Researcher: The binder covers a patch of strands and neighbouring loops on a DUF4253 domain-containing protein from Cyanobacteriota.

The target is: MVQRIEEILGNTITEYTPNAIKFQGLSLATLEEIVKDGHTTTSASFNAAPSVGLFIEFGQRCQEKGLIVNFDGVAFTKTDNPDLVVDAITVIGVEDLDFVGEFVKFVWGCDELEINSQKLYAWWD

The starting antibody Fv is: VH: QVQLQQWGAGLLKPSETLSLTCAVYGGKFSGYYWSWIRQPPGKGLEWIGEIKQGVSINYNPSLKSRVTMSVDTSKNQFSLKVSSVTAADTAVYFCAREDWKEDRMDVWGKGTTVTVSS VL: QSVLTQPPSASGTPGQRVSISCSGSSSNIGRNFVWWYQQLPGTAPKLLIFLDDQRPSGVPDRFSGSKSGTSASLAISGLRSEDEADYYCAAWDSSLIALVFGTGTKVTVL

Predicted complex (target, then binder):
Amino acid sequence: MVQRIEEILGNTITEYTPNAIKFQGLSLATLEEIVKDGHTTTSASFNAAPSVGLFIEFGQRCQEKGLIVNFDGVAFTKTDNPDLVVDAITVIGVEDLDFVGEFVKFVWGCDELEINSQKLYAWWD
Amino acid sequence: QVQLQQWGAGLLKPSETLSLTCAVYGGKFSGYYWSWIRQPPGKGLEWIGEIKQGVSINYNPSLKSRVTMSVDTSKNQFSLKVSSVTAADTAVYFCAREDWKEDRMDVWGKGTTVTVSS
Amino acid sequence: QSVLTQPPSASGTPGQRVSISCSGSSSNIGRNFVWWYQQLPGTAPKLLIFLDDQRPSGVPDRFSGSKSGTSASLAISGLRSEDEADYYCAAWDSSLIALVFGTGTKVTVL
């Protein structure tokens, strides 16, 4: 199961720790695959971050608007069936201030927030 | 720096439910595994379980049917309940913090002595 | 049957080297990192070693850990009277999905 999650995460893996695999830049499609394969649940969450299911719903909304979305996170490997959670979201291509407002509402309470001409980004520690 | 303070009823009768709480001071509550460990008088350490909010709860298989752990993030607290206690549950109970990034459990509470009358 | 087995006692005189073994299996020590704890009477365990052989800040370098296969060892060099304590190894067991502690070793300084 740990080997399976490594294959799915692929080049998005940024770090191995003794009990976890860290990743960055994961696509919505791959995150949906991870849920479908049973490596996480829609209710799983990292600390104060939204659940995986809420990230997927927001990501689908981004795709419907033609935006690029990706996710950072952690796959905990204490068992052979890793638990995966999302700890950051990046949205690219936003030109609409109303959507910036939607993003800020979605990520309310995050530990780091970047809003600039290149991206919307939020991260939870 | 980071400190764990723990409390709960120390004297129980058989069949009662043990309830202990551990509060986290001087550090972050989120981002860690929170554990309970016990030690019967004159005996070794026994891991009871761990919880990481939103990720997983793991219990010692020998205790799993009687143990419940929970978290209250608004108070930076985590709790242990052990149902249907017997004299075998008499022990000092410790709470502890595990840092999954460095794979170390180095922050411990001072312990709560629990006695189940015979 | 204990999952991680340690000798019940070990002893030495001041200045000597004492070693404590911890015997496990492929589901624990063989796949996962080993922790070592010192426990003085009436106190919580204190972490001495993590990641098989790393010392937390403040732990003297006369404490050292090692691992070979499914067994681990804690060594105390330059034994001191304050080292008289109980010592426990610990490791995650991937089959039980549990943290397991060793049976414990009482170190006596003669």

Modeller: The structures are predicted, and every change in binding is computed from them rather than measured. Numbering runs sequentially along each chain. Binder residues are marked VH or VL, and the parent is the best design so far.

Researcher: The first design combines VH S30R, Y33R and V55A. The original residues rest against target N47, K78, and F76 with D83, respectively. Is it predicted to be affinity-enhancing, affinity-reducing or neutral?

Modeller: Affinity-reducing, in the prediction, with no reliable pose. Arginine at VH 33 may repel target K78, and alanine may cover less of target F76, but neither effect is isolated.

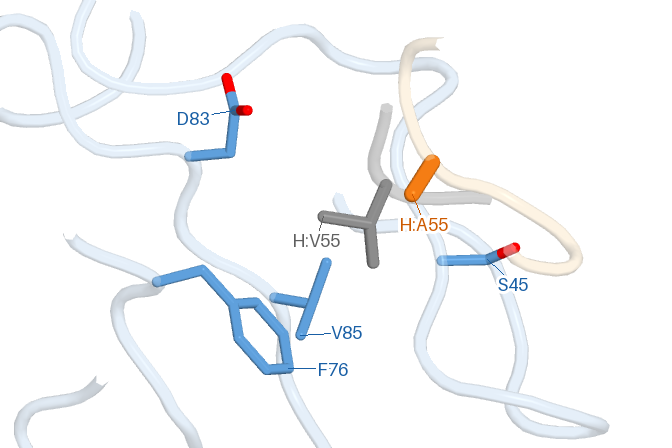
VH V55A is laid onto the parent's pose, with the old side chain gray, the new one orange, and target S45, F76, D83 and V85 blue. Throughout, dashed lines are the polar contacts of just the one model drawn; the description keeps to bonds found in a majority of the models.

Researcher: VL L51 lies against target P18. Would L51I be expected to disrupt binding?

Modeller: Yes, modelled binding weakens, and the pose is uncertain. Isoleucine is just as nonpolar but branches nearer the backbone, so its shape may suit the proline ring less well.

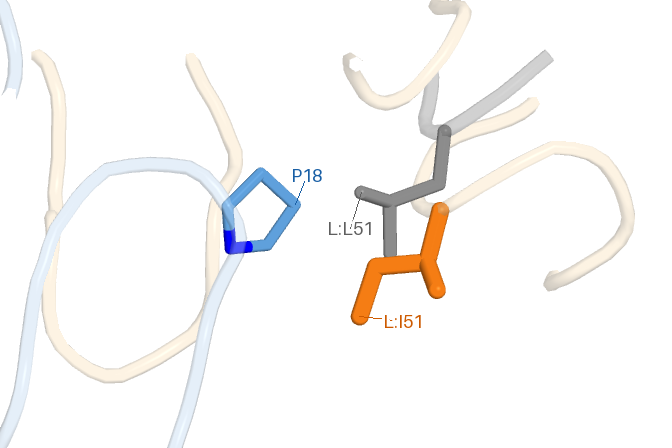
VL L51I is shown beside target P18.

Researcher: VH G31 and G54 make backbone hydrogen bonds to target N47 and S45, respectively, while VH S56 grazes target D83. Is predicted binding gained or reduced with VH G31Q, G54R and S56R?

Modeller: Reduced, with no dependable predicted complex. Glycine permits tight turns and close backbone approaches that long side chains could obstruct, though any of the three might be responsible.

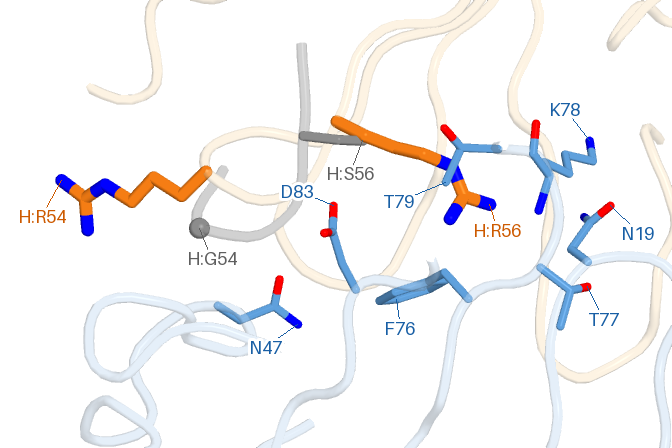
VH G54R and S56R are shown with target residues including N47, F76, T79 and D83.

Researcher: VH E50 forms a salt bridge with target K78, VH V55 contacts target F76 and D83, and VH D103 touches target P18 and hydrogen-bonds to N19. How would you classify VH E50D, V55W and D103M together?

Modeller: As affinity-reducing, by computation. The new contacts are unresolved. Aspartate may fall short of the lysine, tryptophan may crowd its site, and methionine is a poor hydrogen-bond partner.

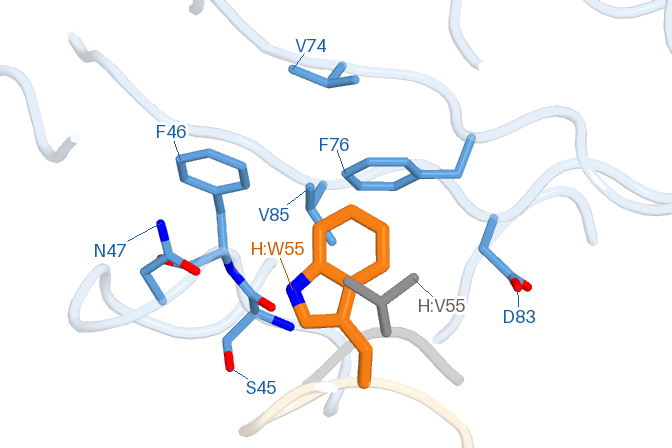
VH V55W is laid onto the parent's pose near target residues including F46, F76 and D83.

Researcher: VH K52 lies against target F76, while VH S56 and VL R31 just brush target D83 and D80, respectively. Would VH K52N and S56R with VL R31H disrupt binding?

Modeller: Yes, the prediction is weaker binding, without a settled pose. Asparagine lacks lysine's long hydrocarbon stretch and may cover the aromatic ring poorly, but the other substitutions could also contribute.

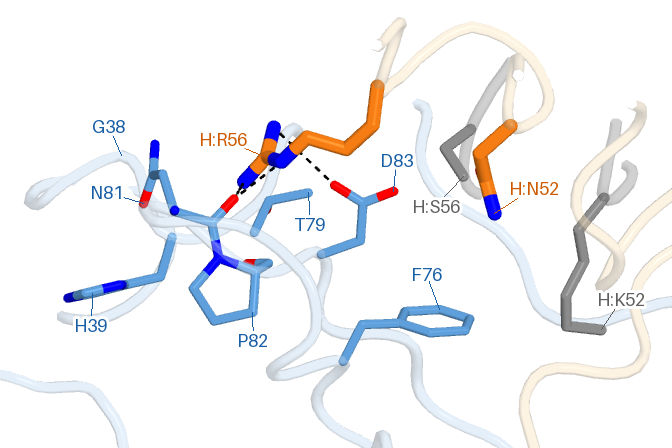
VH S56R and K52N are shown with target residues including F76, T79, N81 and D83.

Researcher: VH Y33 and E50 both press against target K78, the glutamate also pairing with its charge. VH K101 skims target T17 and P18. Is binding gained or reduced with VH Y33L, E50Y and K101H?

Modeller: Reduced, according to the model, which cannot place the binder reliably. Tyrosine at VH 50 cannot keep the salt bridge, one plausible cost among the three changes.

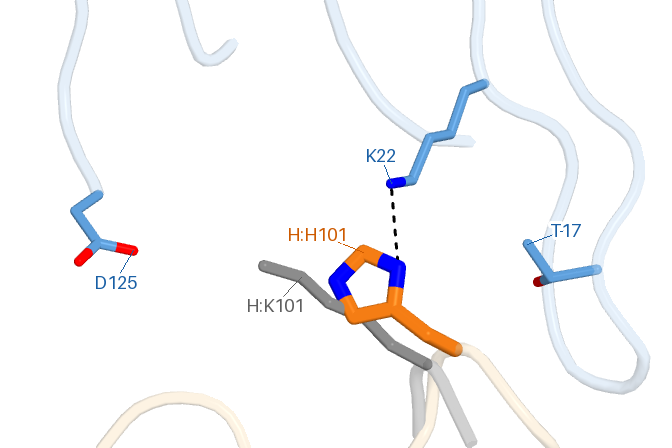
VH K101H is shown with target T17, K22 and D125.

Researcher: Classify VH V55G alone, which removes the side chain touching target F76 and D83.

Modeller: Predicted to be affinity-reducing, so the starting design remains the parent. No trustworthy pose emerges, but glycine probably gives up nonpolar contact and loosens the loop. The designs carrying alanine or tryptophan here also fare worse, consistent with a preference for valine's intermediate size.

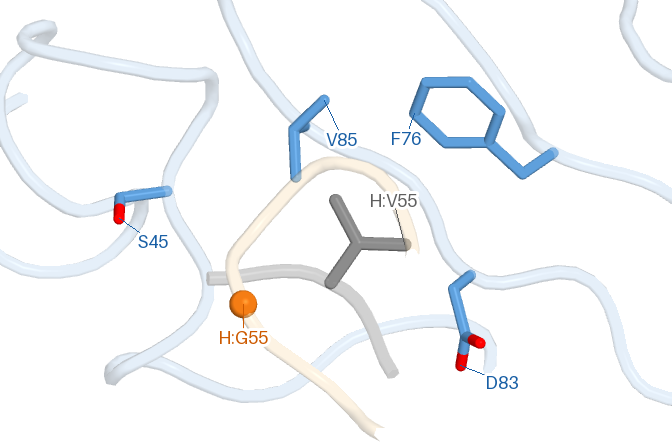
VH V55G is laid onto the parent's pose beside target S45, F76, D83 and V85.

Researcher: Would VH K52L, replacing the lysine against target F76, disrupt binding?

Modeller: No, it greatly enhances predicted binding, and this design becomes the parent. Leucine keeps the contact with target F76, and VH W100 gains one with target F46. The likely benefit is nonpolar packing against these aromatic rings without the cost of drawing a charged group out of water.

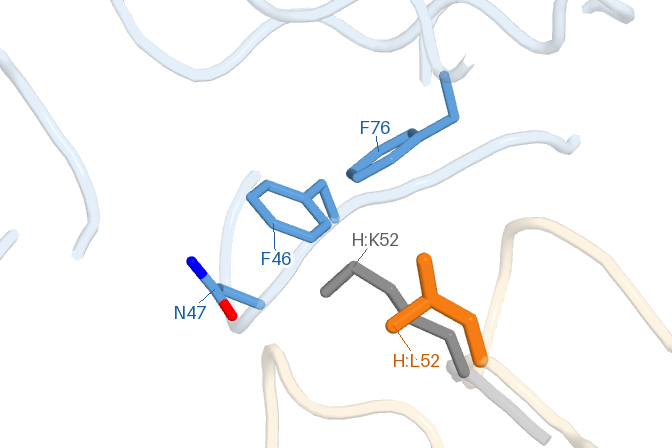
VH K52L is shown with target F46, N47 and F76.

Researcher: VH L52 now meets target F76, and VL F33 rests on target P18. Is binding gained or reduced with VH L52V and VL F33Y?

Modeller: Sharply reduced in the prediction, and the pose is unclear. Valine may lack leucine's reach, or tyrosine's hydroxyl may fit poorly near the proline. This pair cannot separate those explanations.

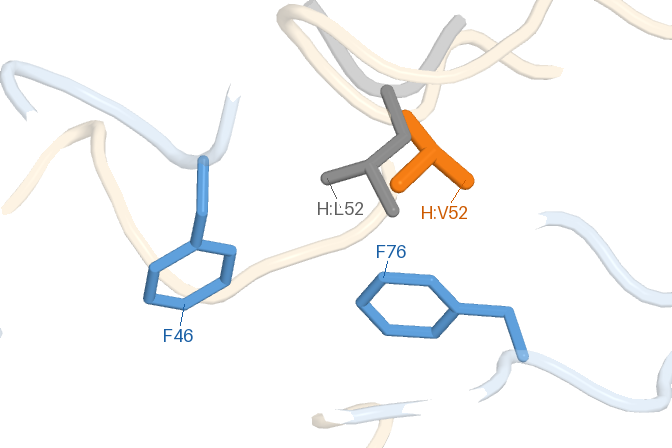
VH L52V is shown with target F46 and F76.

Researcher: VH K28 holds target D125 through a salt bridge and a hydrogen bond to its backbone. VH Q53 grazes target S45. VL W92 lies against target K78 and hydrogen-bonds to its backbone. How do you classify VH K28M and Q53T with VL W92Q?

Modeller: Strongly affinity-reducing, as modelled. All three new residues only skim those partners, and VH D103 loses its packing against target P18. A new salt bridge from VL R31 to target D80 apparently cannot offset the looser hold on target D125 and K78.

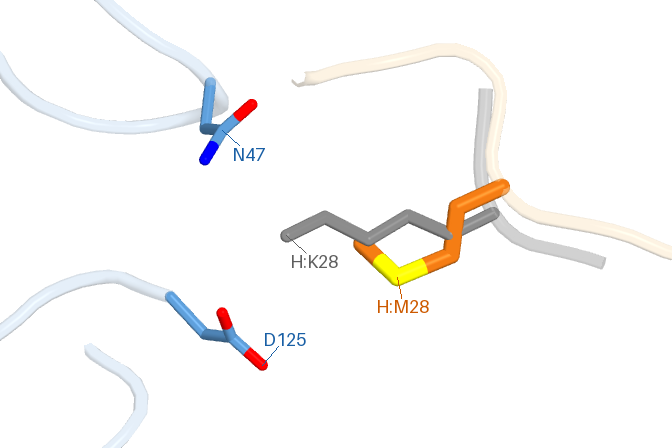
VH K28M is shown with target N47 and D125.

Researcher: In this parent, VL R31 has no consistent target contact, and VL F33 touches target P18. Would VL R31S with F33V disrupt binding?

Modeller: No, computed binding improves, and both substitutions carry forward. Valine still meets target P18, while VH K101 gains a salt bridge to target D125. The proline seems not to need an aromatic partner, although the contacts do not show which substitution helps.

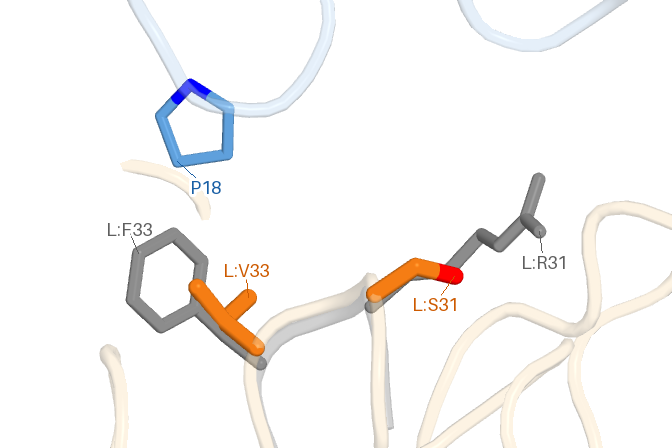
VL F33V and R31S are shown with target P18.

Researcher: VH S56 brushes target D83, VH K101 has that bridge to target D125, and VL V33 meets target P18. Is binding gained or reduced with VH S56R, VH K101E and VL V33T?

Modeller: Gained, by prediction, making this the new parent. VH R56 lies against target T79 and D83 and forms a salt bridge with D83. VH E101 touches and pairs with target K22 instead of D125. VL T33 retains the proline contact, and VL I97 now reaches target T79.

The two charge pairs plausibly explain the gain, but no substitution earns sole credit. VH S56R also appears in two poorer designs, so any benefit depends on what accompanies it.

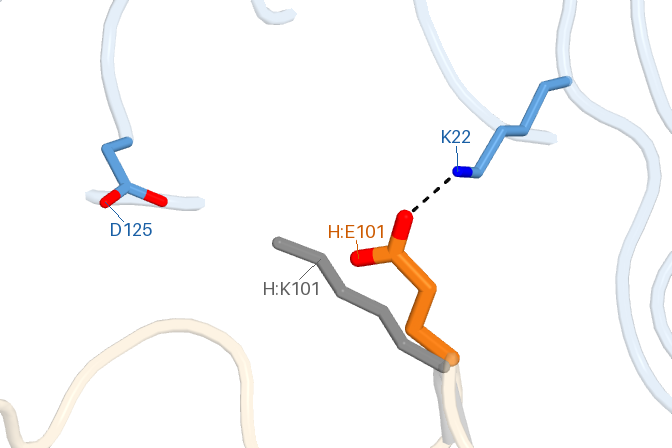
VH K101E is shown with target K22 and D125.

Researcher: VH Y33 rests against target K78. Is VH Y33T expected to be affinity-enhancing, affinity-reducing or neutral?

Modeller: Markedly affinity-reducing in the model. Threonine makes no lasting target contact, VH E50 loses both its packing and its salt bridge with target K78, and VH R56 loses its packing against target D83. VH W100 and D103 gain hydrogen bonds to target N19, apparently without compensating. The tyrosine ring probably holds the lysine where VH E50 can reach it.

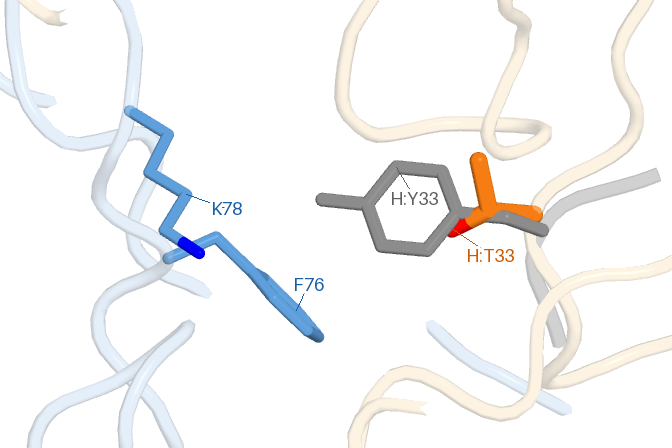
VH Y33T is shown with target F76 and K78.

Researcher: VH G31 now only skims target F46 and N47, while VL W92 still contacts target K78 and bonds to its backbone. Would VH G31F with VL W92Y disrupt binding?

Modeller: Yes, predicted binding falls steeply, with no convincing pose. Phenylalanine may be too bulky for the glycine's place, and tyrosine may not reproduce tryptophan's hydrogen bond.

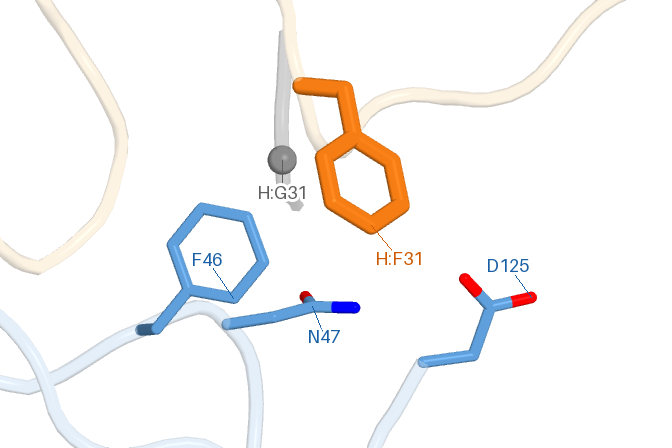
VH G31F is shown with target F46, N47 and D125.

Researcher: Is binding gained or reduced with VL W92Y alone, at that same contact with target K78?

Modeller: Reduced, as computed. Tyrosine still touches the lysine but loses the hydrogen bond to its backbone, which likely depends on the placement of tryptophan's ring NH. The milder loss suggests that VH G31F adds its own penalty in the paired design.

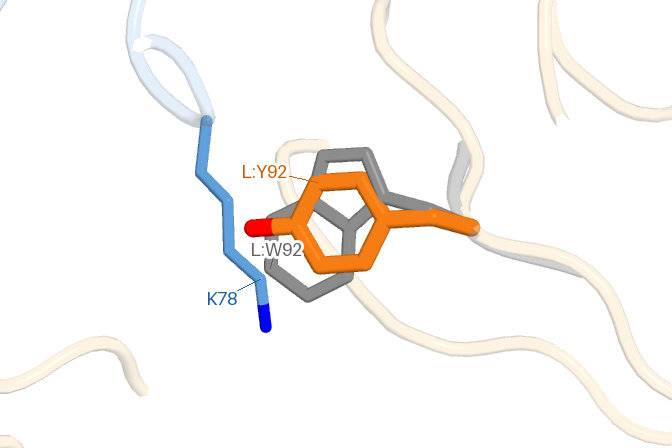
VL W92Y is shown beside target K78.

Researcher: Which design ranks highest overall?

Modeller: The one carrying VH K52L, S56R and K101E with VL R31S and F33T. Its predicted binding is far better than the starting design's, and its interface is modelled with confidence.

Its sequence is: VH: QVQLQQWGAGLLKPSETLSLTCAVYGGKFSGYYWSWIRQPPGKGLEWIGEILQGVRINYNPSLKSRVTMSVDTSKNQFSLKVSSVTAADTAVYFCAREDWEEDRMDVWGKGTTVTVSS VL: QSVLTQPPSASGTPGQRVSISCSGSSSNIGSNTVWWYQQLPGTAPKLLIFLDDQRPSGVPDRFSGSKSGTSASLAISGLRSEDEADYYCAAWDSSLIALVFGTGTKVTVL

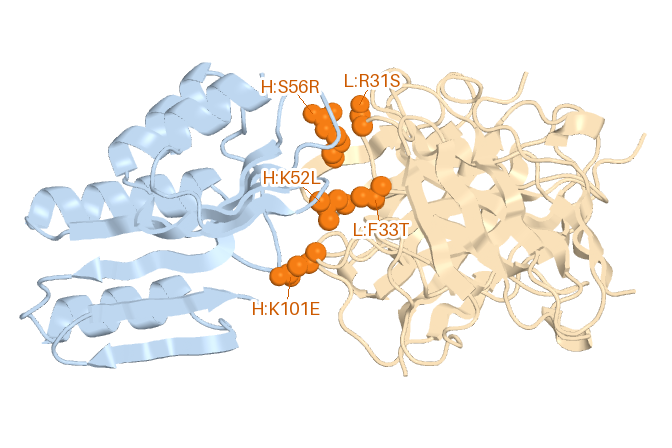
The whole final complex is shown with the target pale blue, the binder pale orange, and side chains that differ from the start as orange spheres.

Researcher: What does this target want from a binder?

Modeller: The predictions favor nonpolar cover around target F46 and F76, supplied by VH L52, V55 and W100, with the leucine the clearest single gain. They also favor enclosing target K78 with the aromatic rings of VH Y33 and VL W92 and the acidic groups of VH E50 and E98.

Around these sites, the preferred design matches charges: VH K28 with target D125, VH R56 with target D83, and VH E101 with target K22, though the evidence comes from combined substitutions. Target P18 favors leucine at VL 51 and accepts valine or threonine at VL 33.

The predictions argue against trimming VH Y33, VH V55 or VL W92 and, less directly, against adding bulk at VH G31 or G54. Even conservative swaps deserve caution, since VL L51I and W92Y each lower modelled binding.